# Mutations in a minibinder against AF_0739.1

The target is the UPF0146 protein AF_0739.1 from Archaeoglobus fulgidus.

Target sequence: MFMLQIADYIAENYRGKVVEVGIGRFTAVAELLARRGFEVFATDVVERRAPEGCRFYVDDVTKPNLKIYEGASLIYSLRPPPELFSAIVEVSRKVGADCLIKPLYGDYMEARIVNYKGAQFYLIRRENYD

Starting binder sequence: QPLTEAEWLAAAAEGVKTIVSREMRSGMSRREMRAELRKQYPGLTEHEITIIVDVAIEESKEMKAQQAAGVIPAQ

Predicted structure:
């Protein structure tokens, strides 16, 4: 039940614009956040239909168009490949957004782990960037 | 009548738990999942039902992977 809890965590702790990196085919979290009044941008390296109530942009987070991310309170990614972790964090740092990563089972990163109602994910707050 | 946000989240959480339990025990088609949600939560729209089904399928895949790896017991 972790995806619903991640959406709930974001809704309880953030407001305004959020960006999901690497949306893929699983759009439920973005759509839940849009339903809760967030301005939701979704990105992927391939063209996709925009999730309901969201905007979509093709973007490679390793060579980002920073305008997509500007003004976001949170940049988040669900099950990204570990080789993208640093790029997601770097975009977040550049625009002053918090960063939330839910890794695949068995993947890890050096960051604070949050346990929220049984969901575990990494969180880097914008005040903790160097 | 539309559900409040709190009512919706509670229905979604309970619906996902029920569907994942049944899917793991005996299997469940998308059609069956939708029918169960309509029956149990008549205030849900079809789009809301789609969201809940997609979450349940995604969580079932994760639990099946953990069973195959021996992290949680098989049913």
């Amino acid at each position: 039940m972790f995806m619903l809890q991640i959406a709930d965590y974001i809704a309880e702790n953030y407001r305004g614009k959020v960006v999901e990196v690497g949306i893929g085919r699983f759009t439920a979290v973005a759509e839940l956040l849009a339903r809760r009044g967030f301005e939701v941008f979704a990105t992927d390296v391939v063209e996709r239909r925009a999730p309901e109530g969201c905007r979509f942009y093709v973007d490679d987070v390793t060579k980002p168009n920073l305008k997509i991310y500007e003004g976001a309170s949170l940049i988040y990614s669900l099950r990204p490949p570990p080789e993208l972790f640093s790029a997601i964090v770097e975009v977040s740092r550049k625009v002053g957004a918090d960063c939330l990563i839910k890794p695949l089972y068995g993947d890890y990163m050096e960051a604070r782990i949050v346990n929220y109602k049984g969901a575990q994910f990494y969180l880097i707050r914008r005040e903790n960037y160097d | 009548q539309p559900l409040t946000e709190a009512e919706w989240l509670a229905a979604a959480a309970e619906g996902v738990k029920t569907i994942v339990s049944r899917e793991m025990r005996s299997g469940m088609s998308r059609r069956e999942m939708r029918a169960e949600l309509r029956k149990q939560y008549p205030g849900l729209t079809e789009h809301e039902i789609t969201i809940i089904v997609d979450v349940a399928i995604e969580e079932s895949k994760e639990m099946k992977a953990q069973q195959a790896a021996g992290v949680i017991p098989a049913q």

All structures and binding effects here come from computation, not from measurement.

## K17Q

K17 lies in helix 1 of the starting binder, our first parent, which has no reliable placement on the target. Where does K17Q belong: stronger binder, weaker binder or no change?

No change is predicted. With a neutral amide replacing the positive charge, the binder still has no clear docking position.

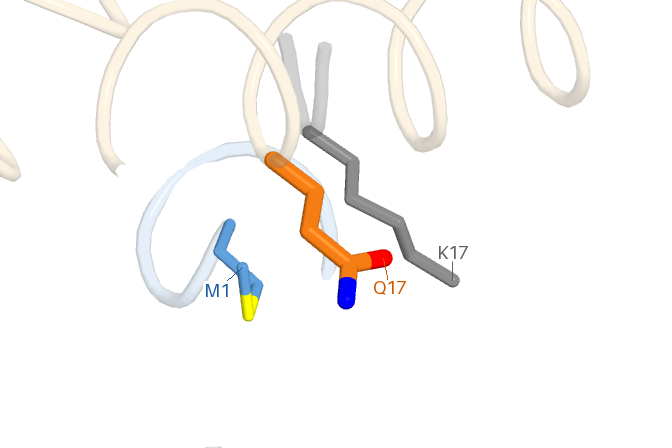
K17Q near target M1, with the old side chain gray, the new one orange and the target blue. Here and below, any dashes link polar atoms that lie close in one sampled model; the text counts only contacts that most of the models share.

## L9N

L9, also in helix 1, likewise has no contacts we can trust. Is the L9N mutant predicted to bind more strongly?

No, it appears comparable. Trading leucine for polar asparagine leaves the placement unresolved, and the parent stays.

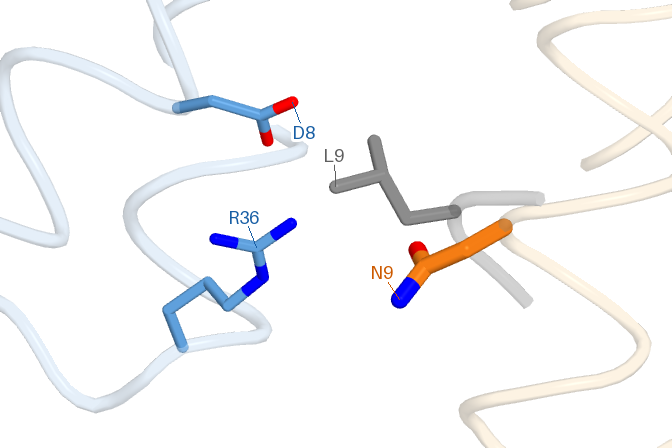
L9N with target D8 and R36.

## E59D/Q66M

These mutations shorten an acid and replace an amide with a hydrophobic chain, both in helix 3 of the still unplaced parent. Would ordering E59D/Q66M give us a better binder?

Yes, a far better one by prediction, and it becomes the parent. D59 rests against target M1 and F2 and hydrogen bonds to the backbone of F2 and M3, while M66 meets target Y105. Aspartate is well suited to accepting bonds from exposed backbone NH groups where a helix begins, as the target's does here. This mutant alone, however, cannot divide the credit.

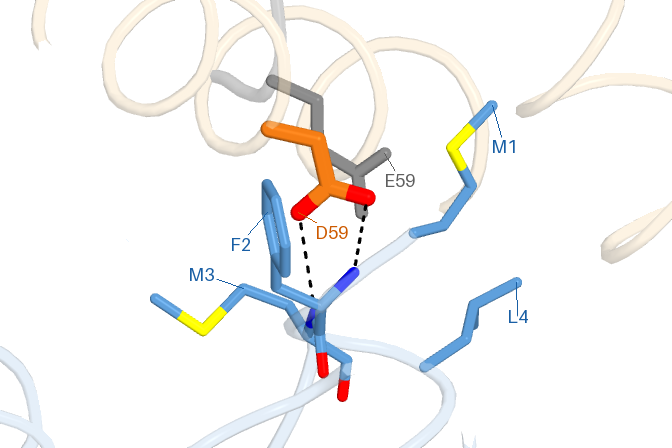
E59D with target M1, F2, M3 and L4.

## M63L

M63, in helix 3, leans on target F2. Does M63L leave binding better or worse?

Slightly better, as modelled, and L63 is carried forward. It touches the same F2, so the contacts do not explain the gain. Perhaps the less flexible leucine gives up less freedom on meeting the ring.

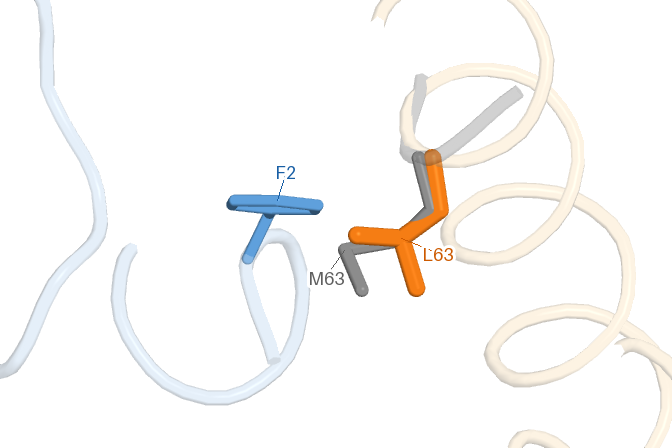
M63L beside target F2.

## L63D

L63 now supplies that contact with target F2. Does L63D make the binder stickier?

No, it is predicted to be far less sticky, and we keep leucine. The mutant no longer docks convincingly. Methionine and leucine both offer F2 a nonpolar surface, whereas aspartate would probably shed water there without finding a polar partner.

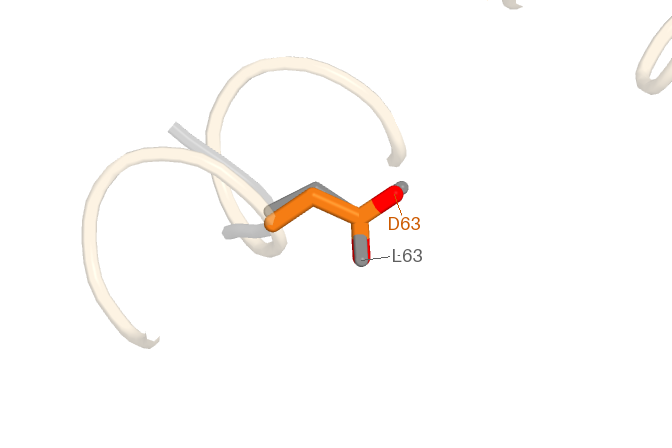
L63D, with the parent laid onto the mutant's pose and no target residue near enough to draw.

## W8F

W8, in helix 1, lies against L32 and R35 on a target helix. Should we expect W8F to boost binding?

Yes, a boost is predicted, and this mutant becomes the parent. F8 keeps both contacts, while binder E5 now reaches target R35 and binder H47 hydrogen bonds to target E31. The smaller ring may let its neighbours settle closer to that helix.

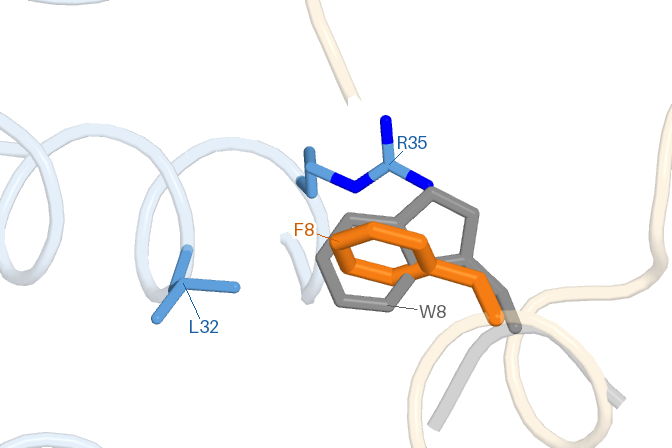
W8F with target L32 and R35.

## D59M

D59 touches target M1 and F2 and bonds to the backbone of F2 and M3. Which bin does D59M fall into: stronger, weaker or unchanged?

Far weaker, by prediction, so D59 stays. Methionine still touches M1 and F2, but the hydrogen bonds vanish. Binder K17 gains target M1, while binder E5, V55 and E58 lose their packing against target R35, F26 and M3, respectively. Contact alone seems insufficient here: the site probably needs a well-placed hydrogen bond acceptor.

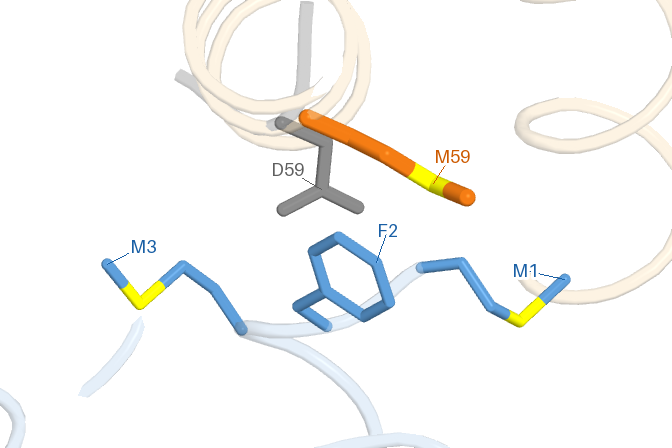
D59M with target M1, F2 and M3.

## I51N

I51, in helix 3, makes a hydrophobic contact with target L32. Is the I51N mutant predicted to bind more strongly?

No, it appears to bind more weakly, and the parent stands. N51 leaves L32 for target A28 and hydrogen bonds to target E31. Binder L63 and A69 gain contacts, but E5 and E48 stop packing against target R35, as does E58 against target M3. The new hydrogen bond apparently cannot repay the lost nonpolar packing.

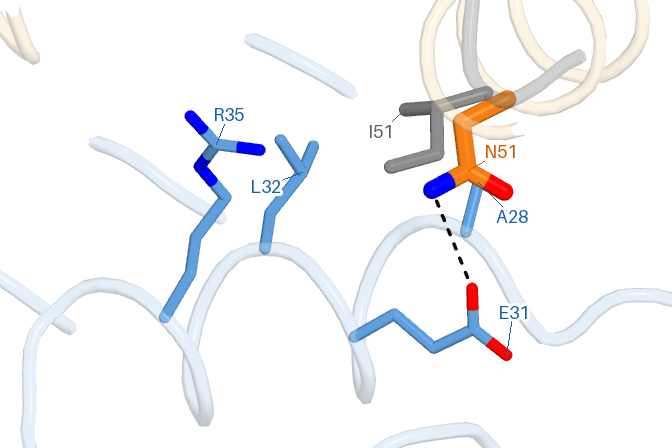
I51N with target A28, E31, L32 and R35.

## L9S/V55Y

L9 in helix 1 now touches target R36, and V55 in helix 3 sits against target L4 and F26. Would ordering L9S/V55Y improve on what we have?

No, expect a far worse binder, so neither mutation is kept. No dependable binding arrangement remains. Tyrosine may be too bulky for valine's place, or serine may give up useful packing, and we cannot separate the two.

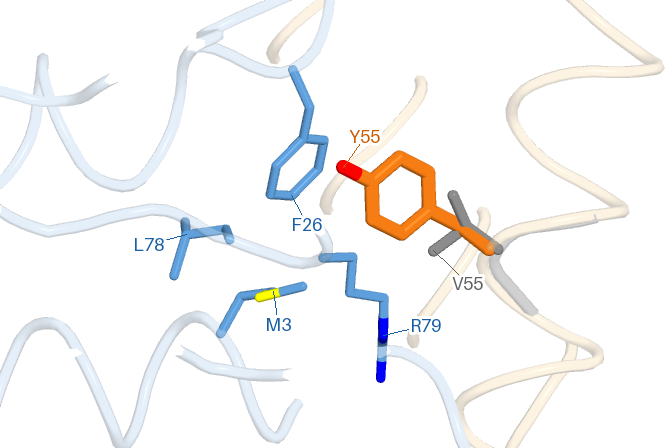
V55Y, with the parent laid onto the mutant's pose, near target M3, F26, L78 and R79.

## D54L/M66Y

Along helix 3, D54 contacts target F26 and M66 contacts target Y105. Is binding better or worse with D54L/M66Y?

Slightly worse, as computed, and the parent is unchanged. L54 touches target F26 and A28, and Y66 touches target F2 and Y105. Binder I51, L63 and A69 also gain contacts, yet V55 loses target F26. The added contacts may come at the expense of a better fit, though neither mutation can be singled out.

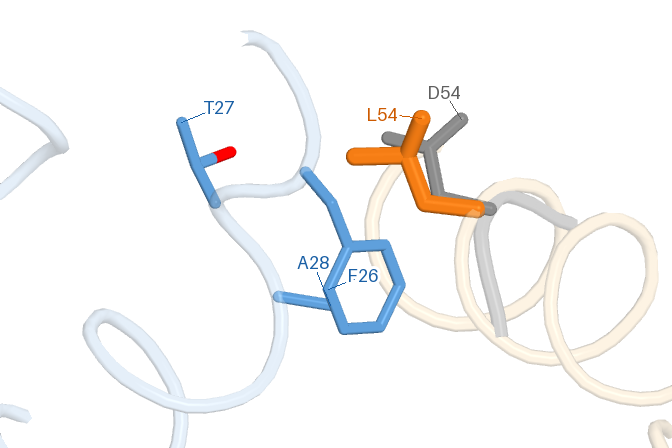
D54L with target F26, T27 and A28.

## A12L/R25K

In helix 1, A12 only grazes target L4, and R25 has no lasting contact with the target. Does A12L/R25K make the binder stickier?

No, it is modelled as about equally sticky and is not adopted. L12 reaches target L4 and L32, while K25 remains uninvolved. Binder A69 gains target Y105, but E5 and E48 lose packing against target R35, and E58 against target M3. Gains and losses may cancel.

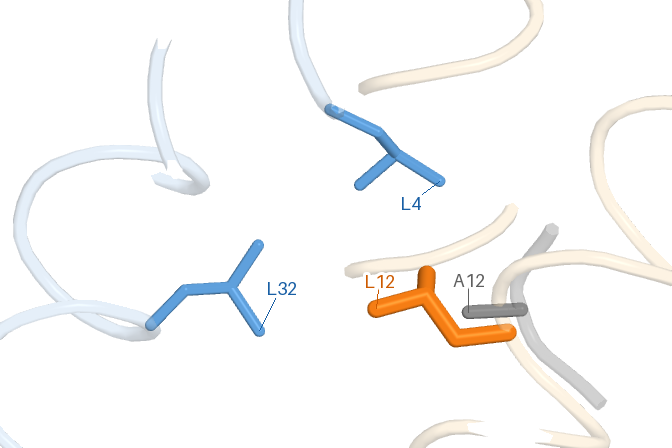
A12L with target L4 and L32.

## M66Q

M66 rests on target Y105, and this mutation restores the starting glutamine. Should we expect a boost from M66Q?

No, expect about the same binding, so M66 stays. Q66 also lies against Y105. Binder E62 gains packing against target R79, while E58 loses a backbone hydrogen bond to it. Since methionine is dispensable in this parent, E59D probably supplied most of the predicted gain from E59D/Q66M.

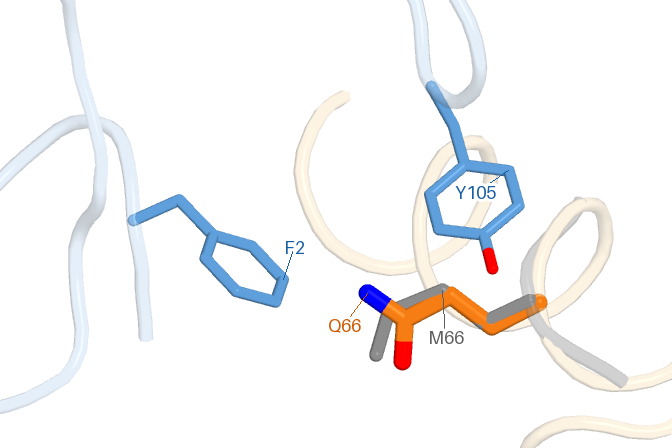
M66Q with target F2 and Y105.

## V71Q

V71, in the loop after helix 3, also touches target Y105. How would you sort V71Q: stronger, weaker or no change?

No change is the prediction, and valine is retained. Q71 keeps the contact, while binder I51 gains target A28 and A69 gains Y105. This part of the interface seems tolerant of a polar side chain.

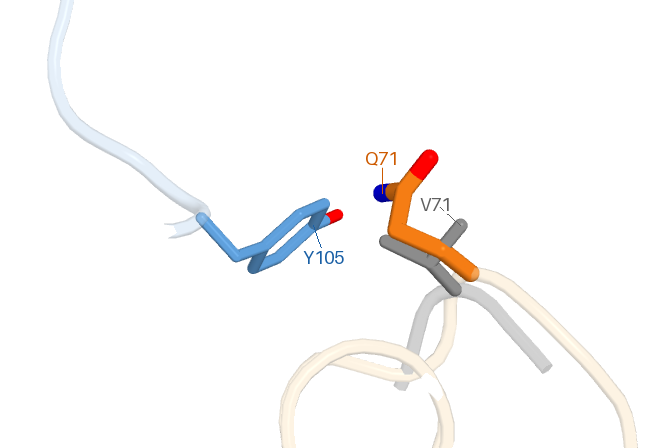
V71Q beside target Y105.

## A12L

A12, which just brushes target L4, now changes while R25 stays in place. Is the A12L mutant predicted to bind more strongly?

No, it appears comparable, and the parent holds. L12 again meets target L4 and L32, and binder E62 gains target Y105, but the same E5, E48 and E58 packing is lost. R25K therefore seems not to have masked a benefit. Leucine may fill space while nudging other contacts apart.

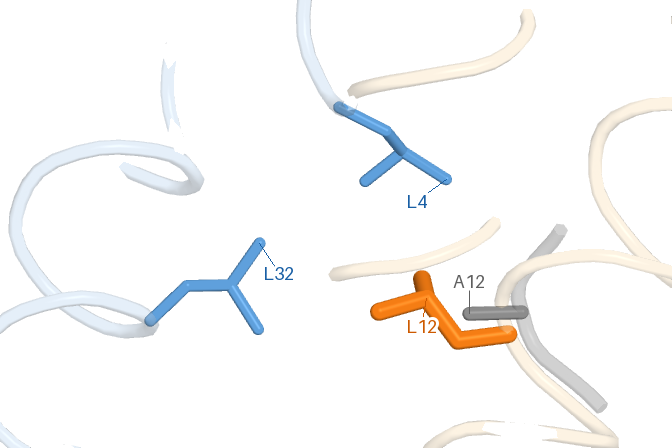
A12L beside target L4 and L32.

## What the target wants

The best design overall is W8F/E59D/M63L/Q66M, predicted to bind far better than the start.

Final binder sequence: QPLTEAEFLAAAAEGVKTIVSREMRSGMSRREMRAELRKQYPGLTEHEITIIVDVAIEDSKELKAMQAAGVIPAQ

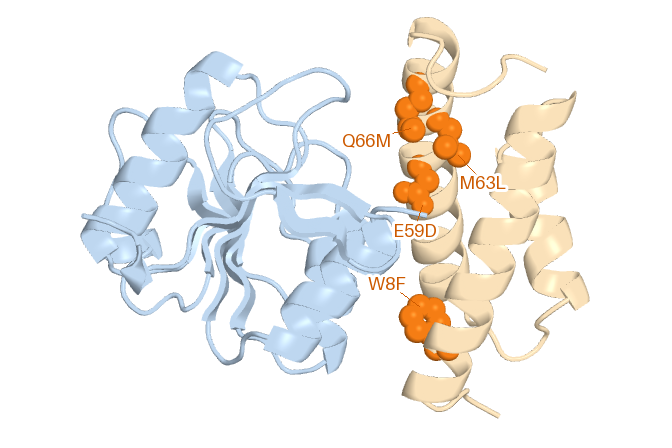
The final complex, with the target pale blue, the binder pale orange and side chains that differ from the start as orange spheres.

The predictions favor aspartate at binder position 59, bonded to the backbone of target F2 and M3. Methionine loses those bonds, and glutamate is probably too long. Nearby, position 63 should be hydrophobic to cover target F2, with leucine slightly ahead of methionine. Against target L32, they favor phenylalanine over tryptophan at 8 and isoleucine over asparagine at 51.

In the modelled complex, binder V16 and V55 cover target L4, and acids meet the target's positive charges: binder E5 and E48 pair with R35, E58 with R79, and E62 with R79 and K102. None of these is tested individually.

Positions 12, 25, 66 and 71 tolerate the residues swapped in by A12L, R25K, M66Q and V71Q, without predicted gain. The predictions argue against an acid at 63, a small polar residue at 51, the L9S/V55Y combination, and assuming that bulkier side chains with more contacts will bind better.